Fitting a nanobody to a charged patch on a helix-turn-helix regulator

A protein surface that mixes acids, bases and hydrocarbon poses a chemical problem. Covering its nonpolar groups can favor binding, but covering a charge strips away water, a cost that a suitable partner must repay. The target here, a helix-turn-helix transcriptional regulator from Lactobacillaceae (possibly just one domain of it), presented such a surface to a nanobody. All structures and outcomes described were computed, and none was measured in an assay.

Target sequence: MGISEKIKQCRKQKNLTQKDLADELHLSRKTISGWENGRGYPDIKSITQLSDIFGISVDDLLRDDNLLEHYADQDKRSLLANKIAQLHII

Starting nanobody: QVKLEESGGGLVQAGGSLRLSCAASGSTSSIFSMGWFRQAPGKEREFVADILWSDDTTYYADSVKGRFTIYRDNYKNTVYLQMNSLKPEDTAVYYCNAFLTAPAKRYWGQGTQVTVSS

The two are predicted to dock like this:
Amino acid sequence: MGISEKIKQCRKQKNLTQKDLADELHLSRKTISGWENGRGYPDIKSITQLSDIFGISVDDLLRDDNLLEHYADQDKRSLLANKIAQLHII
Amino acid sequence: QVKLEESGGGLVQAGGSLRLSCAASGSTSSIFSMGWFRQAPGKEREFVADILWSDDTTYYADSVKGRFTIYRDNYKNTVYLQMNSLKPEDTAVYYCNAFLTAPAKRYWGQGTQVTVSS
Repeated sequence: MGISEKIKQCRKQKNLTQKDLADELHLSRKTISGWENGRGYPDIKSITQLSDIFGISVDDLLRDDNLLEHYADQDKRSLLANKIAQLHII
Repeated sequence: QVKLEESGGGLVQAGGSLRLSCAASGSTSSIFSMGWFRQAPGKEREFVADILWSDDTTYYADSVKGRFTIYRDNYKNTVYLQMNSLKPEDTAVYYCNAFLTAPAKRYWGQGTQVTVSS
């Protein structure tokens, strides 16, 4: 899943319109629509703001991966980490 | 669940100055930005100024650039709008607002009246 689909998915998950997001970033709605449709790429400042607004790491936002597969992998890693923590008494 | 309290509005002659204050209380840990909108009678609410909490980057409407300054107190969740060289066209109700990230939502104050007489 590329950044265009991630921006759209995360925005919708947060119940934000394109205009809402544009207003918070001080950009045009057309710019947001462009990003979501593969017409342009967010600058570094916008990426950090999107990370903050969406509650997703910059790394997760930028990686070209399947967001659903990413969450499944995180669940597997979380289960393993919990099992390791249970075995490792500090 | 943020509560915003504005103060500092009033009546001032053209060319005068006012400073608005807005204090945020409640669940303030996810503030992304705070700022000001204004609404004159019979007009739509319009953006005035905004400040980002992360790095204090500021934004202004073209109509207020060079006359208004937004800033915040790093030790309080309080934003200020210094309004200089006021014009009758600045007459409006000024609304403080905050955008939070958890949940992603904009919160509004009750508004404070600013009236600039000629």

Residues are numbered sequentially along each chain, without an antibody numbering scheme. In the starting model, binder F32 in CDR1 lay against target Q49, D52 and I53, and F99 in CDR3 against target L16, E24 and I53. Binder S33 hydrogen-bonded to target E24, and R106 formed a salt bridge with it. Binder F47, D50 and Y59 gathered around target H26.

A script chose the substitutions, all in the nanobody. Each trial was built on and compared with the best design so far, called the template. Substitutions came in pairs, so their individual effects could only be inferred.

Trial 1. D50A+T101Q was predicted to destabilize the complex greatly, leaving no reliable pose. In CDR2, D50 had hydrogen-bonded to target H26, while T101 in CDR3 had rested on target I53. Alanine removed a negative charge near target E24 but also gave up that hydrogen bond, and glutamine was longer and more polar than the threonine it replaced.

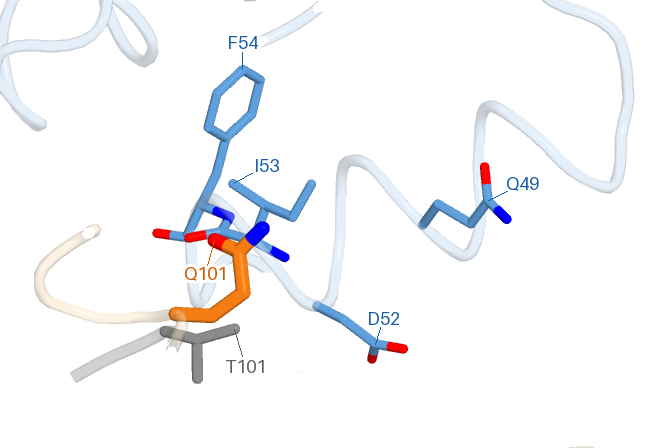
T101Q overlaid on the template's pose near target Q49, D52, I53 and F54, with the old side chain gray, the new one orange and target residues blue. The close-ups each come from a single predicted structure, whose polar contacts are dashed; the text counts only contacts that most of the models share.

Trial 2. With L52S+F99H, the modelled interface deteriorated severely and no trustworthy pose emerged. L52 in CDR2 had only grazed target K45 and Q49. F99 had covered target L16 and I53, nonpolar side chains that a polar histidine ring probably suited less well.

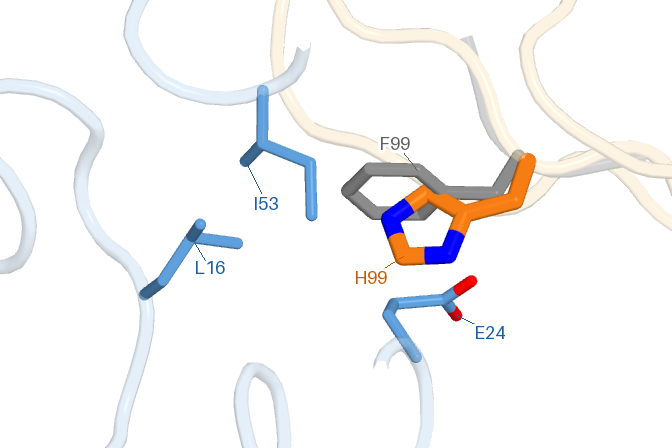
F99H overlaid on the template's pose beside target L16, E24 and I53.

Trial 3. D50F+T101S brought a large predicted destabilization, and the nanobody could not be placed with confidence. Phenylalanine could not reproduce the hydrogen bond from D50 to target H26, and serine lacked the methyl group that T101 could offer target I53.

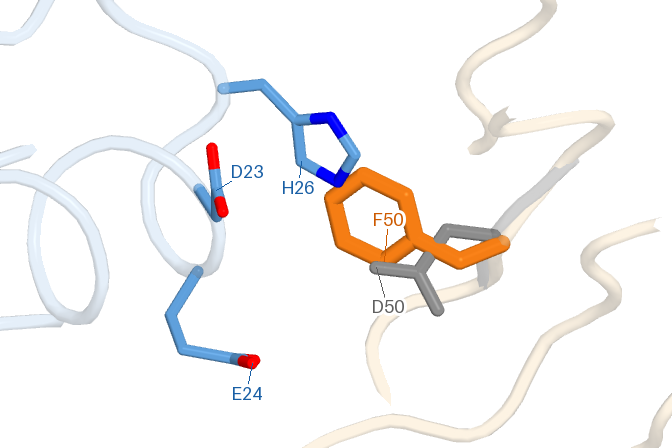
D50F overlaid on the template's pose near target D23, E24 and H26.

Trial 4. L52A+F99M made the modelled interface deteriorate sharply, with no dependable pose. Alanine trimmed a side chain that had made little contact. Methionine kept position 99 nonpolar, hinting that the flat, rigid shape of phenylalanine also mattered against target L16 and I53.

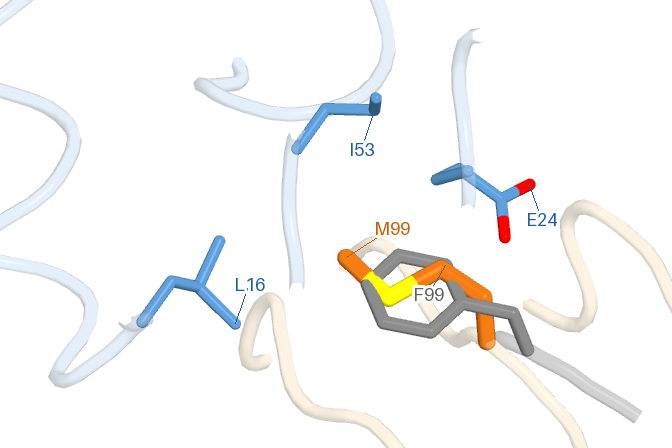
F99M with target L16, E24 and I53.

Trial 5. L52D+R106H was predicted to destabilize the complex strongly, and its pose was uncertain. Histidine, shorter and mostly neutral, was a poor substitute for arginine in the CDR3 salt bridge to target E24. Aspartate at 52 also added negative charge near that acid.

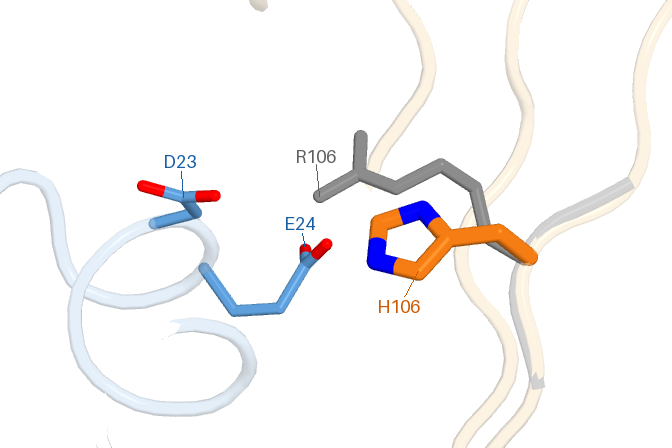
R106H overlaid on the template's pose beside target D23 and E24.

Trial 6. Under D55A+Y59L, the modelled interface deteriorated greatly and yielded no credible pose. In CDR2, D55 had only brushed target K45, whereas Y59 had lain against target H26. Losing the aromatic ring may have mattered, as may losing an acid near the lysine.

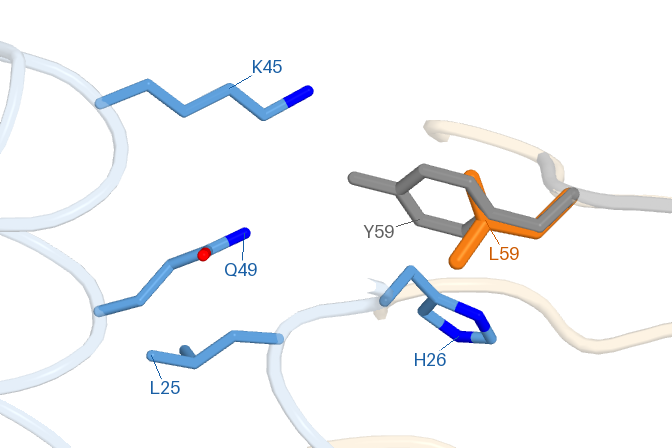
Y59L overlaid on the template's pose among target L25, H26, K45 and Q49.

Trial 7. L52K+S54R was predicted to stabilize the complex and became the template. Where leucine had made only glancing contacts, K52 formed a salt bridge with target E24 and a hydrogen bond to its backbone. S54 had lacked a steady partner, but R54 lay against target D52 and paired with its charge. Long, basic side chains in CDR2 apparently suited these acids. Binder F32 also gained contact with target E24, and the T101 backbone hydrogen-bonded to target K14.

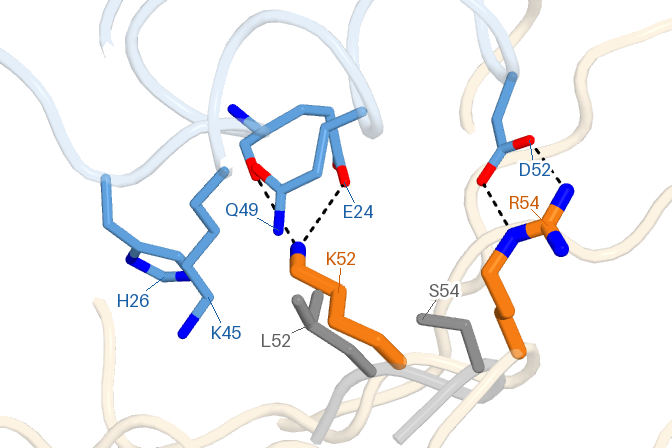
L52K+S54R with target E24, H26, K45, Q49 and D52.

Trial 8. With S33R+F99V, the modelled interface deteriorated drastically, leaving no reliable pose. Arginine might have complemented target E24, but it was far bulkier than the serine that had hydrogen-bonded there. Valine probably lacked the reach of F99 across target L16 and I53.

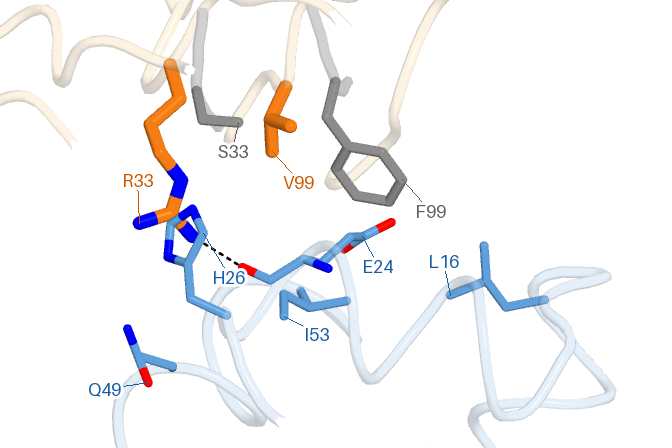
S33R+F99V with target L16, E24, H26, Q49 and I53.

Trial 9. T57N+Y59R caused a large predicted destabilization. In CDR2, N57 merely skimmed target K45, as threonine had. R59 still lay against target H26 but lost the hydrogen bond that Y59 made to target Q49 in this template. Binder K52 traded its bonds with target E24 for one to Q49, perhaps repelled by the new positive charge nearby.

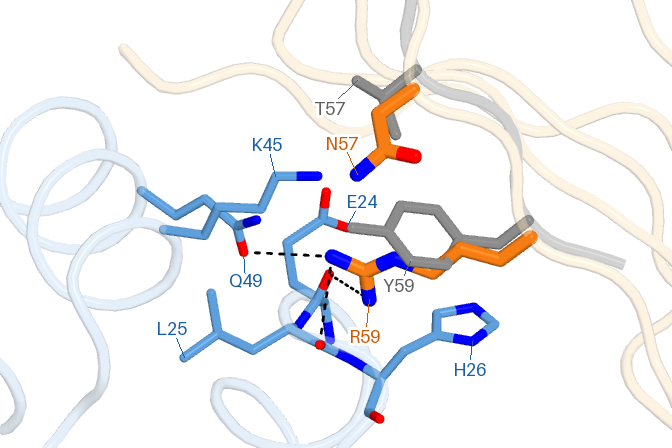
T57N+Y59R with target E24, L25, H26, K45 and Q49.

Trial 10. K52P+Y59Q made the modelled interface deteriorate steeply. Proline, with no charged amine, lost lysine's bonds to target E24 and found no steady partner. Q59 kept contact with target H26 but not the hydrogen bond to target Q49. Closer packing of binder T57 on target K45 evidently did not compensate.

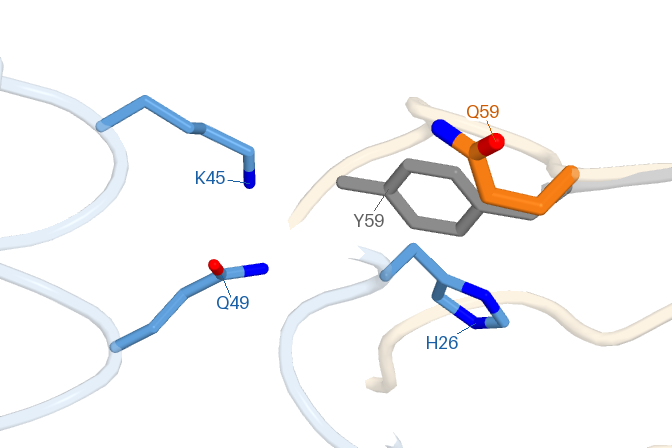
Y59Q beside target H26, K45 and Q49.

Trial 11. K52H+R106N was predicted to destabilize the complex greatly. H52 only grazed target E24 and Q49, and N106 hydrogen-bonded to target D20 instead of pairing with E24. That acid thus lost its positive partners, a likely cost. Binder T101 also let go of target K14 and I53.

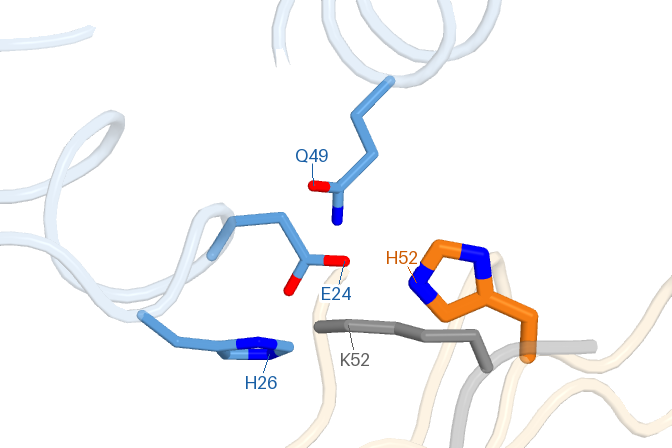
K52H near target E24, H26 and Q49.

Trial 12. Following T101A+A104D, the modelled interface deteriorated badly. A101 still touched target I53, but its backbone no longer hydrogen-bonded to target K14. Further along CDR3, A104 had nestled against target K14 and L16. Aspartate lost the leucine contact without forming a salt bridge to the lysine, suggesting that a small nonpolar group fitted better.

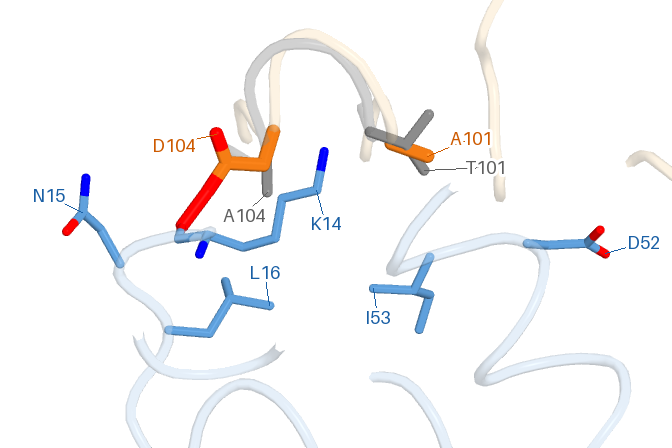
T101A+A104D with target K14, N15, L16, D52 and I53.

Trial 13. S33N+F99N produced a severe predicted destabilization. N33 lost serine's hydrogen bond to target E24. N99 made one to E24 but left target L16 and I53. The nanobody shifted, bringing framework F37 to target D23, and framework E44 and R45 to target K19. The F99 ring may therefore have helped anchor the pose.

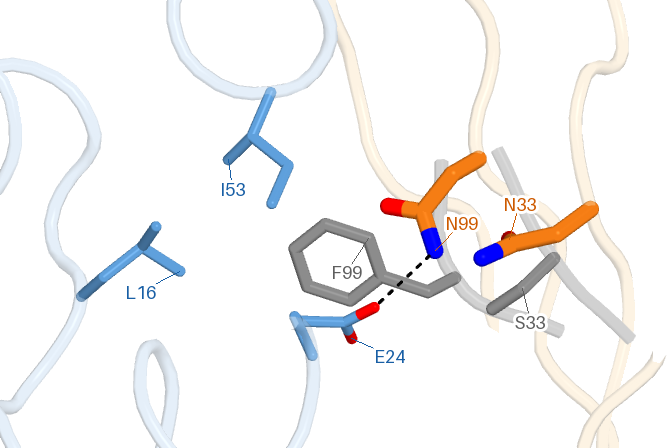
S33N+F99N with target L16, E24 and I53.

Trial 14. With K52R+R54Y, the modelled interface deteriorated by a wide margin. R52 kept the positive charge but lay against target Q49 instead of bonding to target E24, so side-chain geometry seemed to matter too. Neutral Y54 scarcely reached target D52, and the salt bridge there disappeared.

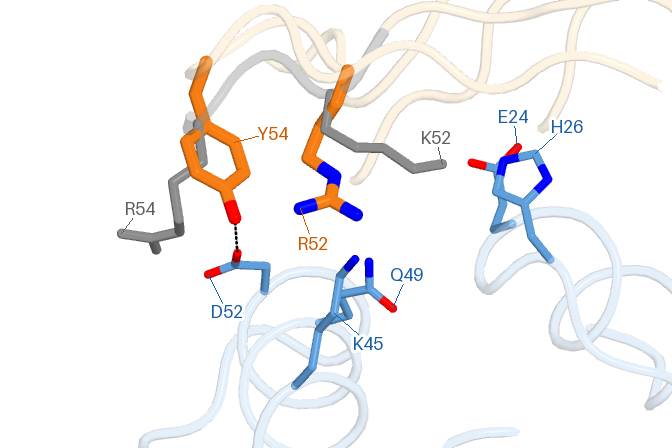
K52R+R54Y with target E24, H26, K45, Q49 and D52.

Trial 15. K52Y+R106T was predicted to destabilize the complex heavily. Y52 preserved the hydrogen bond to the backbone of target E24 and lay against target H26 and Q49, while T106 made no lasting contact. As in trial 11, E24 lost its salt bridges, and the added packing apparently could not replace them. Binder Y59 also lost its hydrogen bond to target Q49.

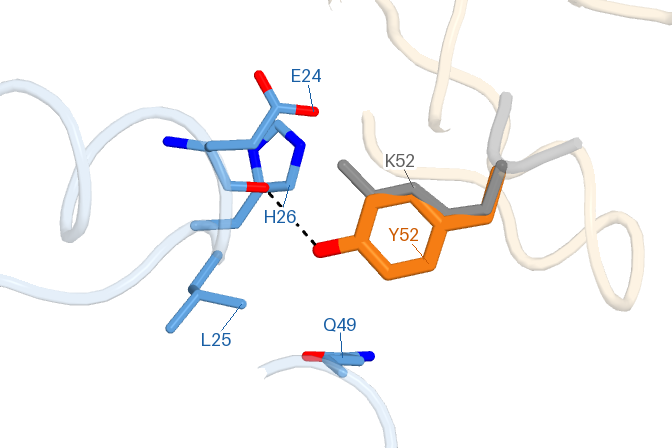
K52Y among target E24, L25, H26 and Q49.

Trial 16. With T57D+P103D, the modelled interface improved, and this design became the template. Threonine had only skimmed target K45, but D57 packed against it and formed a salt bridge. Position 103 in CDR3 had no steady contact before or after, making D57 the likelier contributor, though an indirect loop effect remained possible. Binder T101 gained contact with target D52. Around target E24, the unfavorable approach of binder D50 vanished, along with the F32 contact and the S33 hydrogen bond.

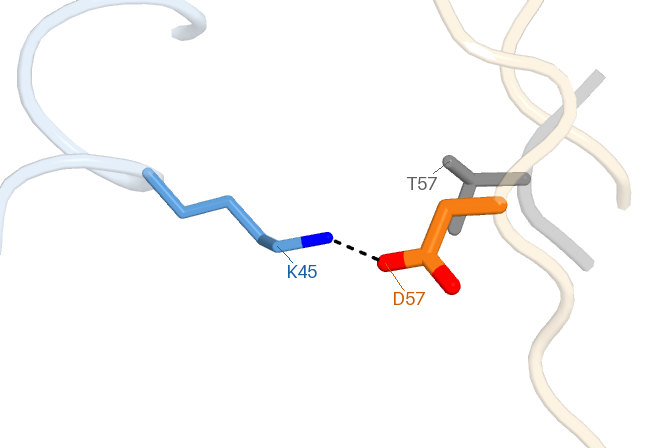
T57D beside target K45.

Trial 17. F32L+D57E led to a large predicted destabilization. L32 retained target D52 and I53 but lost target Q49. The longer E57 kept the salt bridge to target K45 without aspartate's packing. Binder T101 slipped off target D52 and I53, and binder D50 again neared target E24. Renewed bonds from binder S33 and K52 to E24 did not offset these changes.

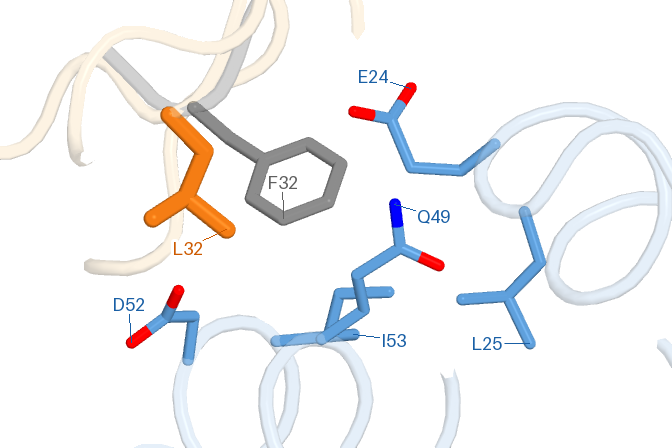
F32L with target E24, L25, Q49, D52 and I53.

Trial 18. Under F32N+F99H, the modelled interface deteriorated sharply. N32 made only faint contacts, and H99 engaged target E24 while leaving target L16 and I53. Binder T101 also left I53. New hydrogen bonds, from binder Y59 to target Q49 and between the backbones of binder A102 and target D52, seemed a poor exchange for the lost nonpolar packing.

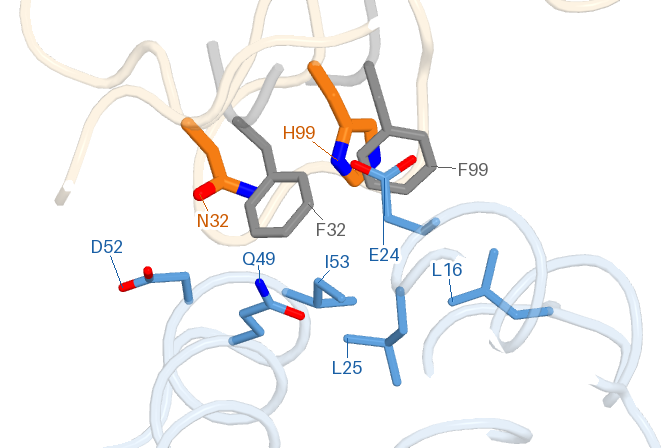
F32N+F99H with target L16, E24, L25, Q49, D52 and I53.

Trial 19. D57N+R106M was predicted to destabilize the complex greatly. Both replacements roughly preserved side-chain size while removing charge, and each gave up a salt bridge: N57 only brushed target K45, and M106 only brushed target E24. Binder F32 and S33 regained contact with E24, but the like-charged D50 also drew close to it again.

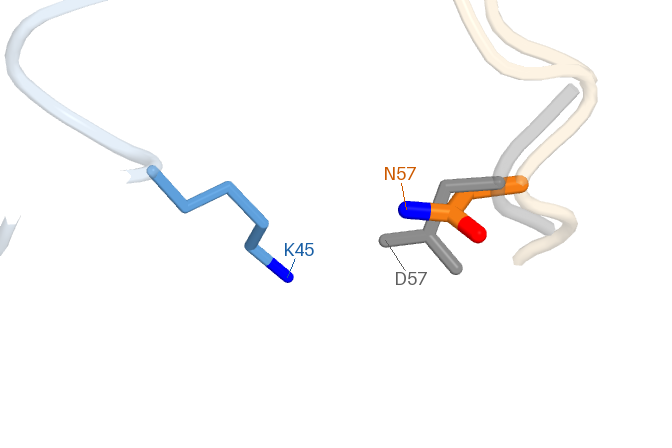
D57N beside target K45.

The best design came from trial 16 and carried L52K+S54R+T57D+P103D. Its interface was modelled with confidence and was predicted to be far better than the starting one.

Final nanobody: QVKLEESGGGLVQAGGSLRLSCAASGSTSSIFSMGWFRQAPGKEREFVADIKWRDDDTYYADSVKGRFTIYRDNYKNTVYLQMNSLKPEDTAVYYCNAFLTADAKRYWGQGTQVTVSS

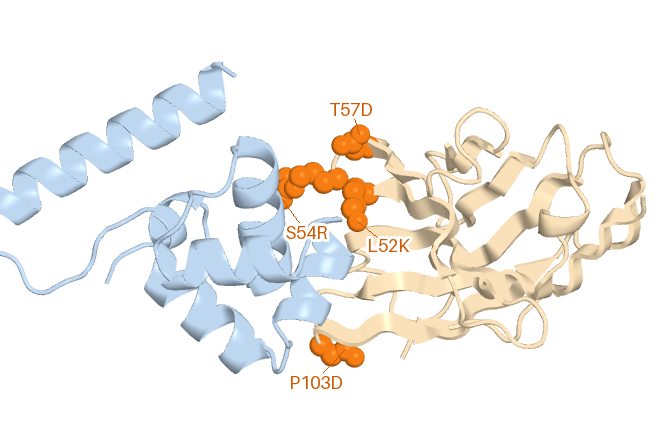
The final complex, with the target pale blue, the nanobody pale orange and the side chains that differ from the start as orange spheres.

For this target, the predictions favor nonpolar packing flanked by matched charges. Phenylalanines at binder 32 and 99 cover target I53 and its surroundings, supported by compact T101 and by A104 against target L16. Aromatic F47 and Y59 meet target H26, with D50 supplying a hydrogen bond. Binder R106 pairs with target E24, R54 with target D52, and the short acid D57 with target K45. Lysine is favored at binder 52, where its lasting contact in the final model was a hydrogen bond to the E24 backbone.

With the caution that no substitution was tested alone, the predictions argue against smaller or polar replacements for the phenylalanines, against an acid at binder 104, and against neutralizing the salt bridges. They also discourage assuming that side chains of the same charge are interchangeable, since reach and shape appeared to matter as well.